The target is the cyanophage baseplate Pam3 plug gp18 domain-containing protein from Clostridium.

Target sequence: MGIIPIYADEIPYSFEIELSKKIYTLEFNYNYIFDFFTVTLKLNKEVLVEDEKLVLNQQLFKELSKDIEGFEDEKFPEEILISVSSNGDDTRIGMDNFGDTVQLYYVTKEDLKEVLKNV

Starting binder: MSKFDFDFDPTDPEDIEKLLEIMKERGASEKIIEKAEYMAEILEKTNDIKKRILAIAFFNIILN

Modelled complex:
């Protein structure tokens, strides 16, 4: 697993990232009225998810990663993307903590296998 | 467990308690319930960020 570096005061911006051997674009935006961030996921100029709200401790793209029959859609990353706080006092993601005590993590299938092995 | 899609927080003990009740009501196996209780204990008692991330990921997976 690792951190996807975030510079909250520089949002809006986008960058390319390799996930599950594909090159995706993550595009970040900020709502200054309600103090929350959104992310757009793109693959080969196709928008897979537009403006999904970043919520602390919630996996990104989980509802949209499956087709209508519930099968995993191969267009989506295999990694789990989750914002997690290193500080017990954070209850949400905002400009005051995103990229600081709240980081965006990617979790691989290999990381999850180790958790399942110990049970 | 669609009723927790947007508001479930694995780090909130009340949300965990509600999830465990729902799992028991729906006849989830004791093995899955015991694993969920173990992951909840990790979130309660450890400051190891890697273990916490994996526990949070576990709860996100079982809610799908």
């Amino acid at each position: 697993m690792g951190i996807i570096p975030i510079y909250a005061d520089e949002i809006p911006y986008s960058f390319e990232i390799e996930l599950s051997k594909k090159i995706y674009t993550l595009e970040f935006n900020y709502n200054y009225i309600f103090d929350f961030f959104t992310v757009t996921l793109k693959l080969n100029k196709e928008v897979l998810v537009e403006d999904e709200k970043l919520v602390l401790n919630q996996q990104l793209f989980k509802e949209l990663s499956k087709d209508i029959e519930g099968f995993e859609d191969e267009k989506f990353p295999e990694e789990i993307l989750i914002s997690v706080s290193s500080n017990g006092d954070d209850t949400r993601i905002g400009m005051d903590n995103f990229g600081d005590t709240v980081q965006l993590y990617y979790v691989t299938k290999e990381d999850l296998k180790e958790v399942l092995k110990n049970v | 467990m669609s009723k927790f899609d947007f508001d479930f927080d694995p780090t909130d003990p009340e949300d965990i308690e509600k999830l465990l009740e729902i799992m028991k009501e729906r006849g989830a196996s004791e093995k899955i319930i015991e694993k969920a209780e173990y992951m909840a204990e990790i979130l309660e008692k450890t400051n190891d960020i890697k273990k916490r991330i994996l526990a949070i990921a576990f709860f996100n997976i079982i809610l799908n």

Every structure and binding outcome that follows is a computed prediction, not a measurement.

## Trial 1

The binder with Lys50→Glu is predicted to outbind the starting design. Both side chains rest against the target's Met1, so that contact doesn't explain the gain. Elsewhere, binder Lys35 and Tyr38 reach target Leu116, while hydrogen bonds to target Asn57 disappear. We keep Glu50.

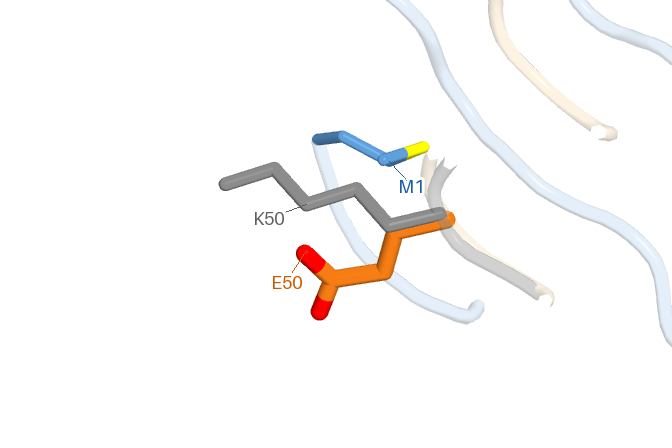
Lys50→Glu beside target Met1, with the old side chain in gray, the new one in orange and the target's residues in blue. Throughout, dashed lines are the polar contacts of just the one model drawn; the discussion ignores those that don't recur across predictions.

## Trial 2

Lys35→Gln/Glu50→Lys/Asn60→Ser may leave the binder about as potent as the best design so far. Positions 35 and 50 keep their partners. Asn60 lies along target Gln58 and Gln59 and hydrogen-bonds to the backbone of Asn57 and Gln59; the shorter serine retains only the bond to Gln59. Individual effects could be cancelling, and we keep none of these mutations.

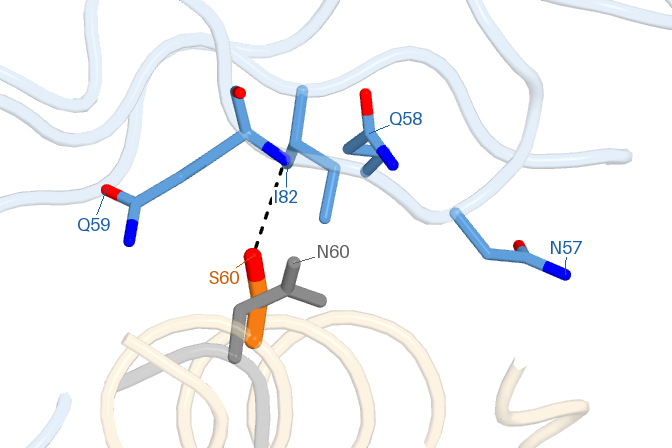
Asn60→Ser with target Asn57, Gln58, Gln59 and Ile82.

## Trial 3

The Glu34→Lys/Lys35→Glu variant's affinity is estimated to be higher than that of the best design so far. These neighbors in the binder's second helix swap charges, yet 34 still grazes target Val119, and 35 still touches Leu116 and Val119. The contacts offer no explanation, and we carry both mutations forward.

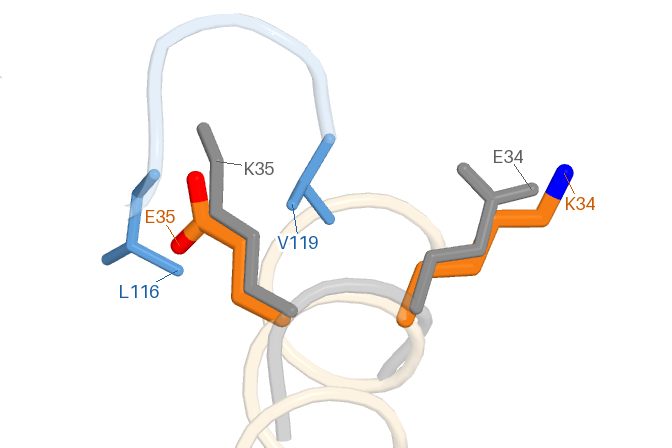
Glu34→Lys/Lys35→Glu near target Leu116 and Val119.

## Trial 4

The binder with Ile53→Ala/Ile56→Tyr/Leu63→Ser is predicted to outbind the best design so far. In the third helix, Ala53 gives up target Met1 but stays against Val84 and Tyr105. Tyr56 inherits isoleucine's partners, Asn57 and Val84, and position 63 has no lasting contact either way.

Meanwhile, binder Pro10 meets target Gln58, and Thr11 hydrogen-bonds to Asn57 and the Leu56 backbone. Perhaps a smaller residue at 53 lets the helix settle closer, but we can't separate the mutations. All three stay.

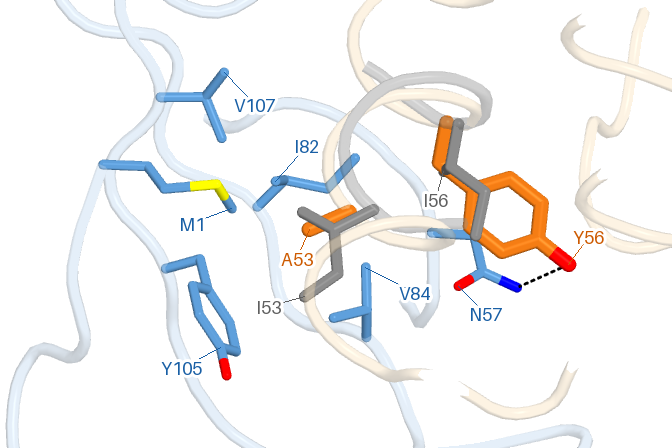
Ile53→Ala/Ile56→Tyr among target Met1, Asn57, Ile82, Val84, Tyr105 and Val107.

## Trial 5

Tyr38→Arg may render the binder far less potent than the best design so far. The tyrosine ring covers target Leu116 and Val119, whereas arginine only brushes Val115. Binder Glu35 and Met39 also lose Leu116, and new contacts elsewhere don't compensate. This greasy patch probably suits a broad ring better than a flexible, charged chain. Tyr38 stays.

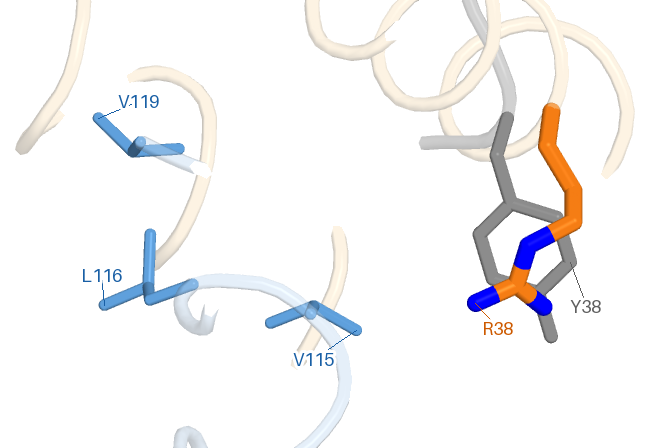
Tyr38→Arg near target Val115, Leu116 and Val119.

## Trial 6

The Pro10→Ile/Met39→Tyr/Ile49→Pro variant's affinity is estimated to be far below that of the best design so far. Binder Ile49 spans target Val84, Ser85, Ser86, Gln103 and Tyr105; proline reaches only Ser86 and Tyr105. Ile10 hardly meets the target, and binder Thr11 loses its hydrogen bonds, though Tyr39 adds target Val115. Poorer coverage at 49 and a loosened loop could both contribute. We drop the set.

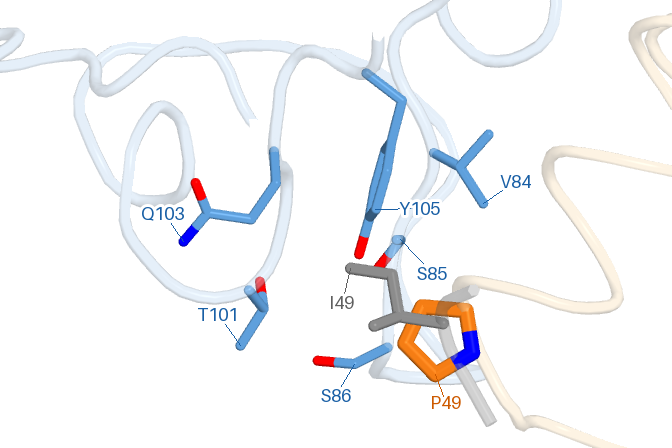
Ile49→Pro with target Val84, Ser85, Ser86, Thr101, Gln103 and Tyr105.

## Trial 7

The binder with Asn64→Asp is predicted to roughly match the best design so far. This last residue goes from skimming target Lys62 and Lys66 to leaning on Lys62 and forming a salt bridge with Lys66. Why no gain? At a mobile chain end, water probably competes well for those charges. We stay with Asn64.

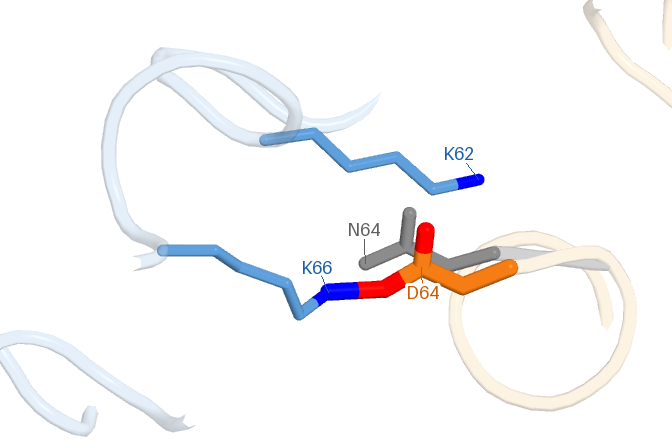
Asn64→Asp beside target Lys62 and Lys66.

## Trial 8

Ala57→Gly/Phe58→Leu/Ser63→Asn may make the binder much less potent than the best design so far. The methyl of binder Ala57 sits against target Ile80 and Val107, while glycine makes only glancing contact with Ile80 and Ile82. Leu58 still reaches target Leu116, and 63 remains uninvolved. Glycine, which removes packing and tends to destabilize helices, is a plausible but unproven culprit. Nothing is kept.

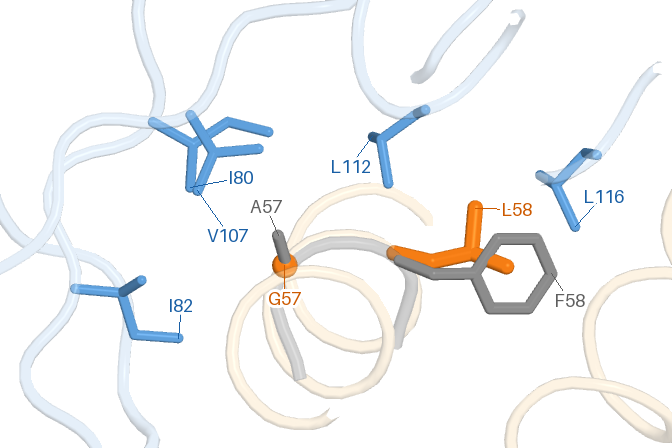
Ala57→Gly/Phe58→Leu with target Ile80, Ile82, Val107, Leu112 and Leu116.

## Trial 9

The Pro10→Asn/Glu35→Arg variant's affinity is estimated to be lower than that of the best design so far. Arg35 gains hydrogen bonds to the backbone of target Leu116 and Val119. But Asn10 lets go of target Asn57 and Gln58, and binder Thr11 loses its hydrogen bonds. Proline's rigidity may be what positions this loop. We discard the pair.

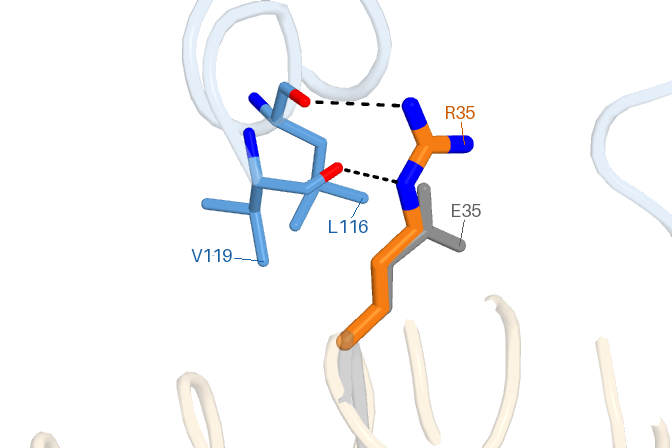
Glu35→Arg near target Leu116 and Val119.

## Trial 10

The binder with Lys34→Met/Ile49→Phe/Glu50→Leu is predicted to fall far short of the best design so far. Met34 meets target Val119 more fully, but Phe49 loses Val84, Ser85 and Gln103, and Leu50 has less contact with Met1 and Tyr105 than glutamate does. Shape seems to matter here more than added hydrophobicity. None of these is retained.

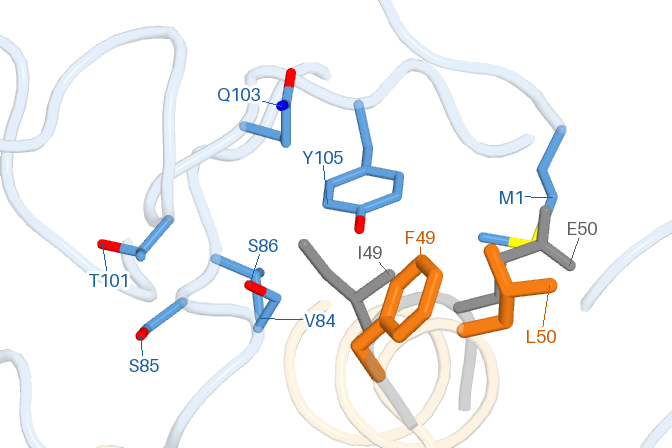
Ile49→Phe/Glu50→Leu with target Met1, Val84, Ser85, Ser86, Thr101, Gln103 and Tyr105.

## Trial 11

Pro10→Gly/Ala57→Arg/Asn60→Leu may render the binder far less potent than the best design so far. The prediction can't place it reliably, so we reason from the old contacts. Arginine brings bulk and charge toward target Ile80 and Val107, leucine's side chain can't make the hydrogen bonds of Asn60, and glycine frees the loop. Any could hurt, and we keep none.

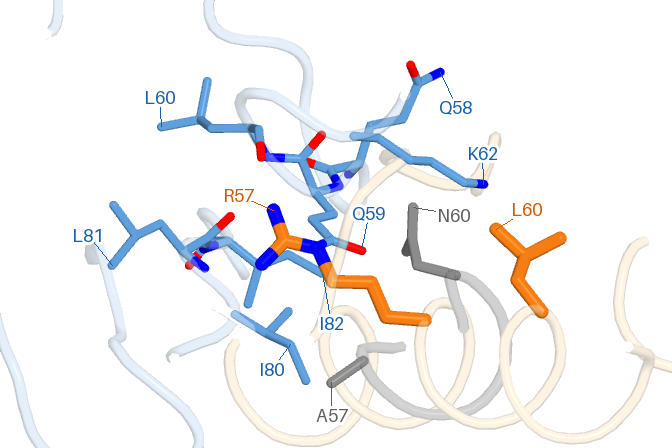
Ala57→Arg/Asn60→Leu laid onto the earlier design's pose, with target Gln58, Gln59, Leu60, Lys62, Ile80, Leu81 and Ile82.

## Trial 12

The Ala57→Val variant's affinity is estimated to be lower than that of the best design so far. Valine keeps target Ile80 and trades Val107 for Ile82 and Leu112. Farther away, binder Tyr38 loses target Leu116 and Val119. Even this modest, branched addition appears to shift how the binder sits. Ala57 stays.

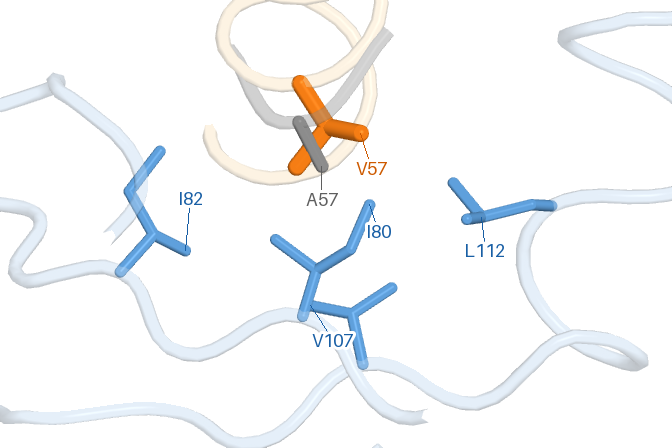
Ala57→Val among target Ile80, Ile82, Val107 and Leu112.

## Trial 13

The binder with Glu35→Arg/Ala53→Arg is predicted to bind far more weakly than the best design so far. No dependable complex emerges. Since the earlier Arg35 variant still docks, suspicion falls on Arg53, a long, charged residue where alanine faces target Val84 and Tyr105. We leave both behind.

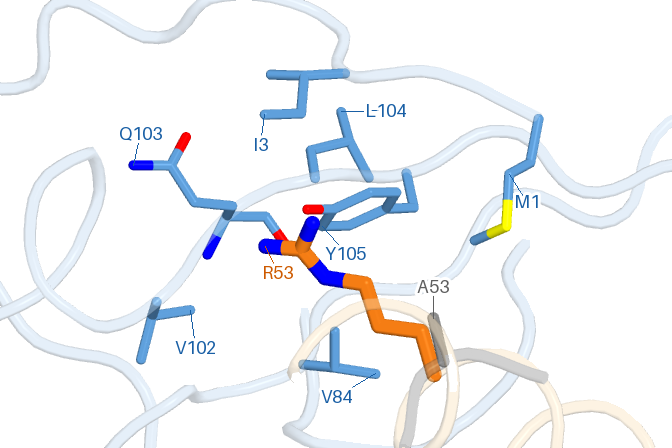
Ala53→Arg laid onto the earlier design's pose, with target Met1, Ile3, Val84, Val102, Gln103, Leu104 and Tyr105.

## Trial 14

Ala53→Tyr may make the binder much less potent than the best design so far. Its placement on the target becomes uncertain, and this time a single, uncharged mutation is responsible. The likely reading is that the space by target Val84 and Tyr105, which accommodates alanine or isoleucine, can't take a large ring. We keep Ala53.

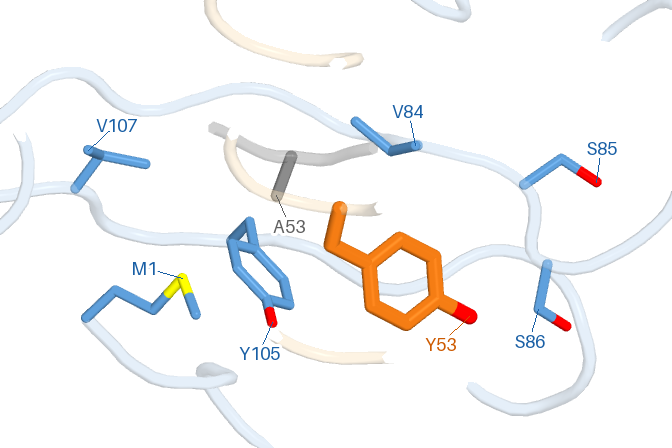
Ala53→Tyr with target Met1, Val84, Ser85, Ser86, Tyr105 and Val107.

## Trial 15

The Leu54→Lys/Ala57→Lys variant's affinity is estimated to be far below that of the best design so far. The model finds no convincing way to dock it. Binder Leu54 normally nestles among target Met1, Asp111, Leu112 and Val115, with Ala57 against Ile80 and Val107. Burying lysines on this mostly nonpolar surface is probably costly, even with Asp111 nearby. Neither is kept.

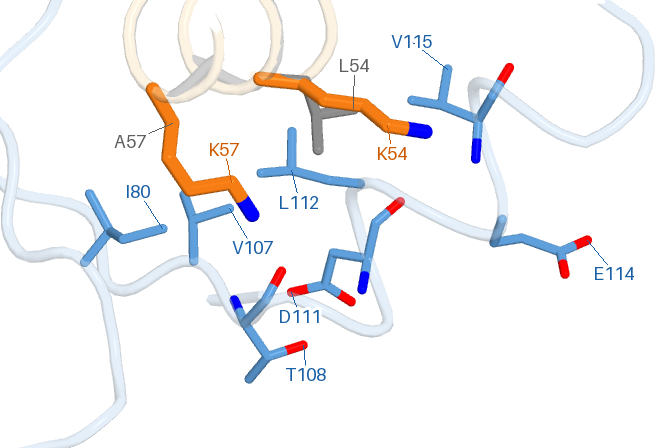
Leu54→Lys/Ala57→Lys laid onto the earlier design's pose, with target Ile80, Val107, Thr108, Asp111, Leu112, Glu114 and Val115.

## Trial 16

The binder with Glu35→Asn is predicted to perform about as well as the best design so far. Asparagine touches target Leu116 just as glutamate does, although binder Tyr38 slips off that leucine. A negative charge at 35 therefore looks dispensable. With no clear gain, Glu35 stays.

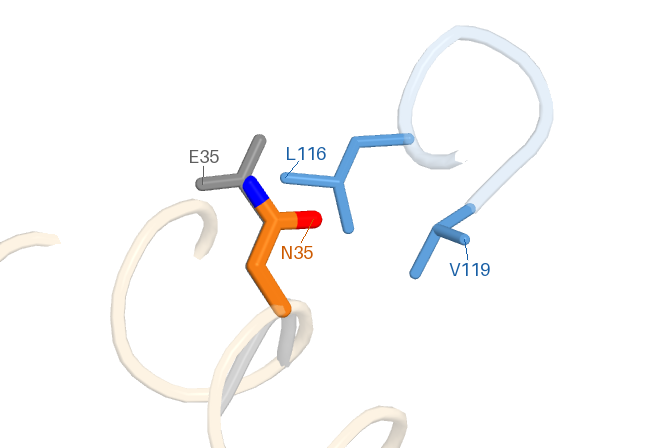
Glu35→Asn near target Leu116 and Val119.

## Trial 17

Glu35→Pro/Ala53→Leu/Tyr56→His may render the binder far less potent than the best design so far. Pro35 moves from target Leu116 to Val119, Leu53 exchanges Val84 for Met1 and Val107, and His56 adds a hydrogen bond to Asn57. Binder Pro10 loses target Asn57 and Gln58. Proline could distort the second helix, or leucine could crowd the third; we can't tell which. The set is dropped.

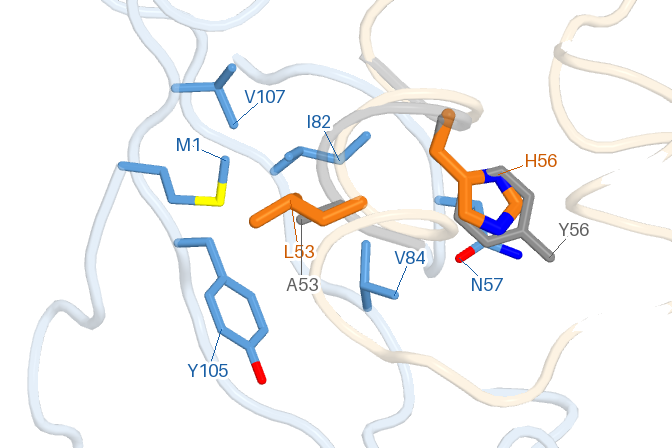
Ala53→Leu/Tyr56→His among target Met1, Asn57, Ile82, Val84, Tyr105 and Val107.

## What this target wants

The best design overall comes from trial 4 and carries Glu34→Lys/Lys35→Glu/Lys50→Glu/Ile53→Ala/Ile56→Tyr/Leu63→Ser. It is predicted to bind far better than the starting design, with a confidently modelled interface.

Final binder: MSKFDFDFDPTDPEDIEKLLEIMKERGASEKIIKEAEYMAEILEKTNDIEKRALAYAFFNIISN

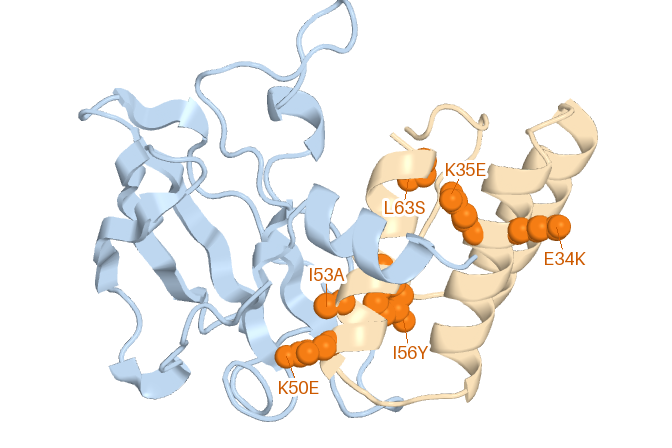
The final complex, with the target in pale blue, the binder in pale orange and the side chains that differ from the start as orange spheres.

The predictions favor a binder whose third helix fits closely against the target's nonpolar strand residues. That means alanine at 53, facing target Val84 and Tyr105, and at 57, facing Ile80 and Val107. Around them, binder Ile49, Leu54, Tyr56 and Ile61 supply larger packing surfaces, though these are never changed alone.

On one flank, the predictions favor a ring at binder position 38, covering target Leu116 and Val119, with binder Met39 and Phe58 also against Leu116. On the other, they favor keeping binder Pro10, Thr11 and Asn60 along the target's Leu56 to Gln59 loop, with polar side chains at 11 and 60 for hydrogen bonding. Glutamate is favored at binder position 50, for unclear reasons, while 35 and 64 tolerate some polar exchanges.

What the predictions advise against is bulk at 53 or 57, arginine at 38 and, less directly, buried charge along the third helix or changes that loosen the Pro10 loop. An extra salt bridge or hydrogen bond at the rim is not, by itself, a reason to expect tighter binding.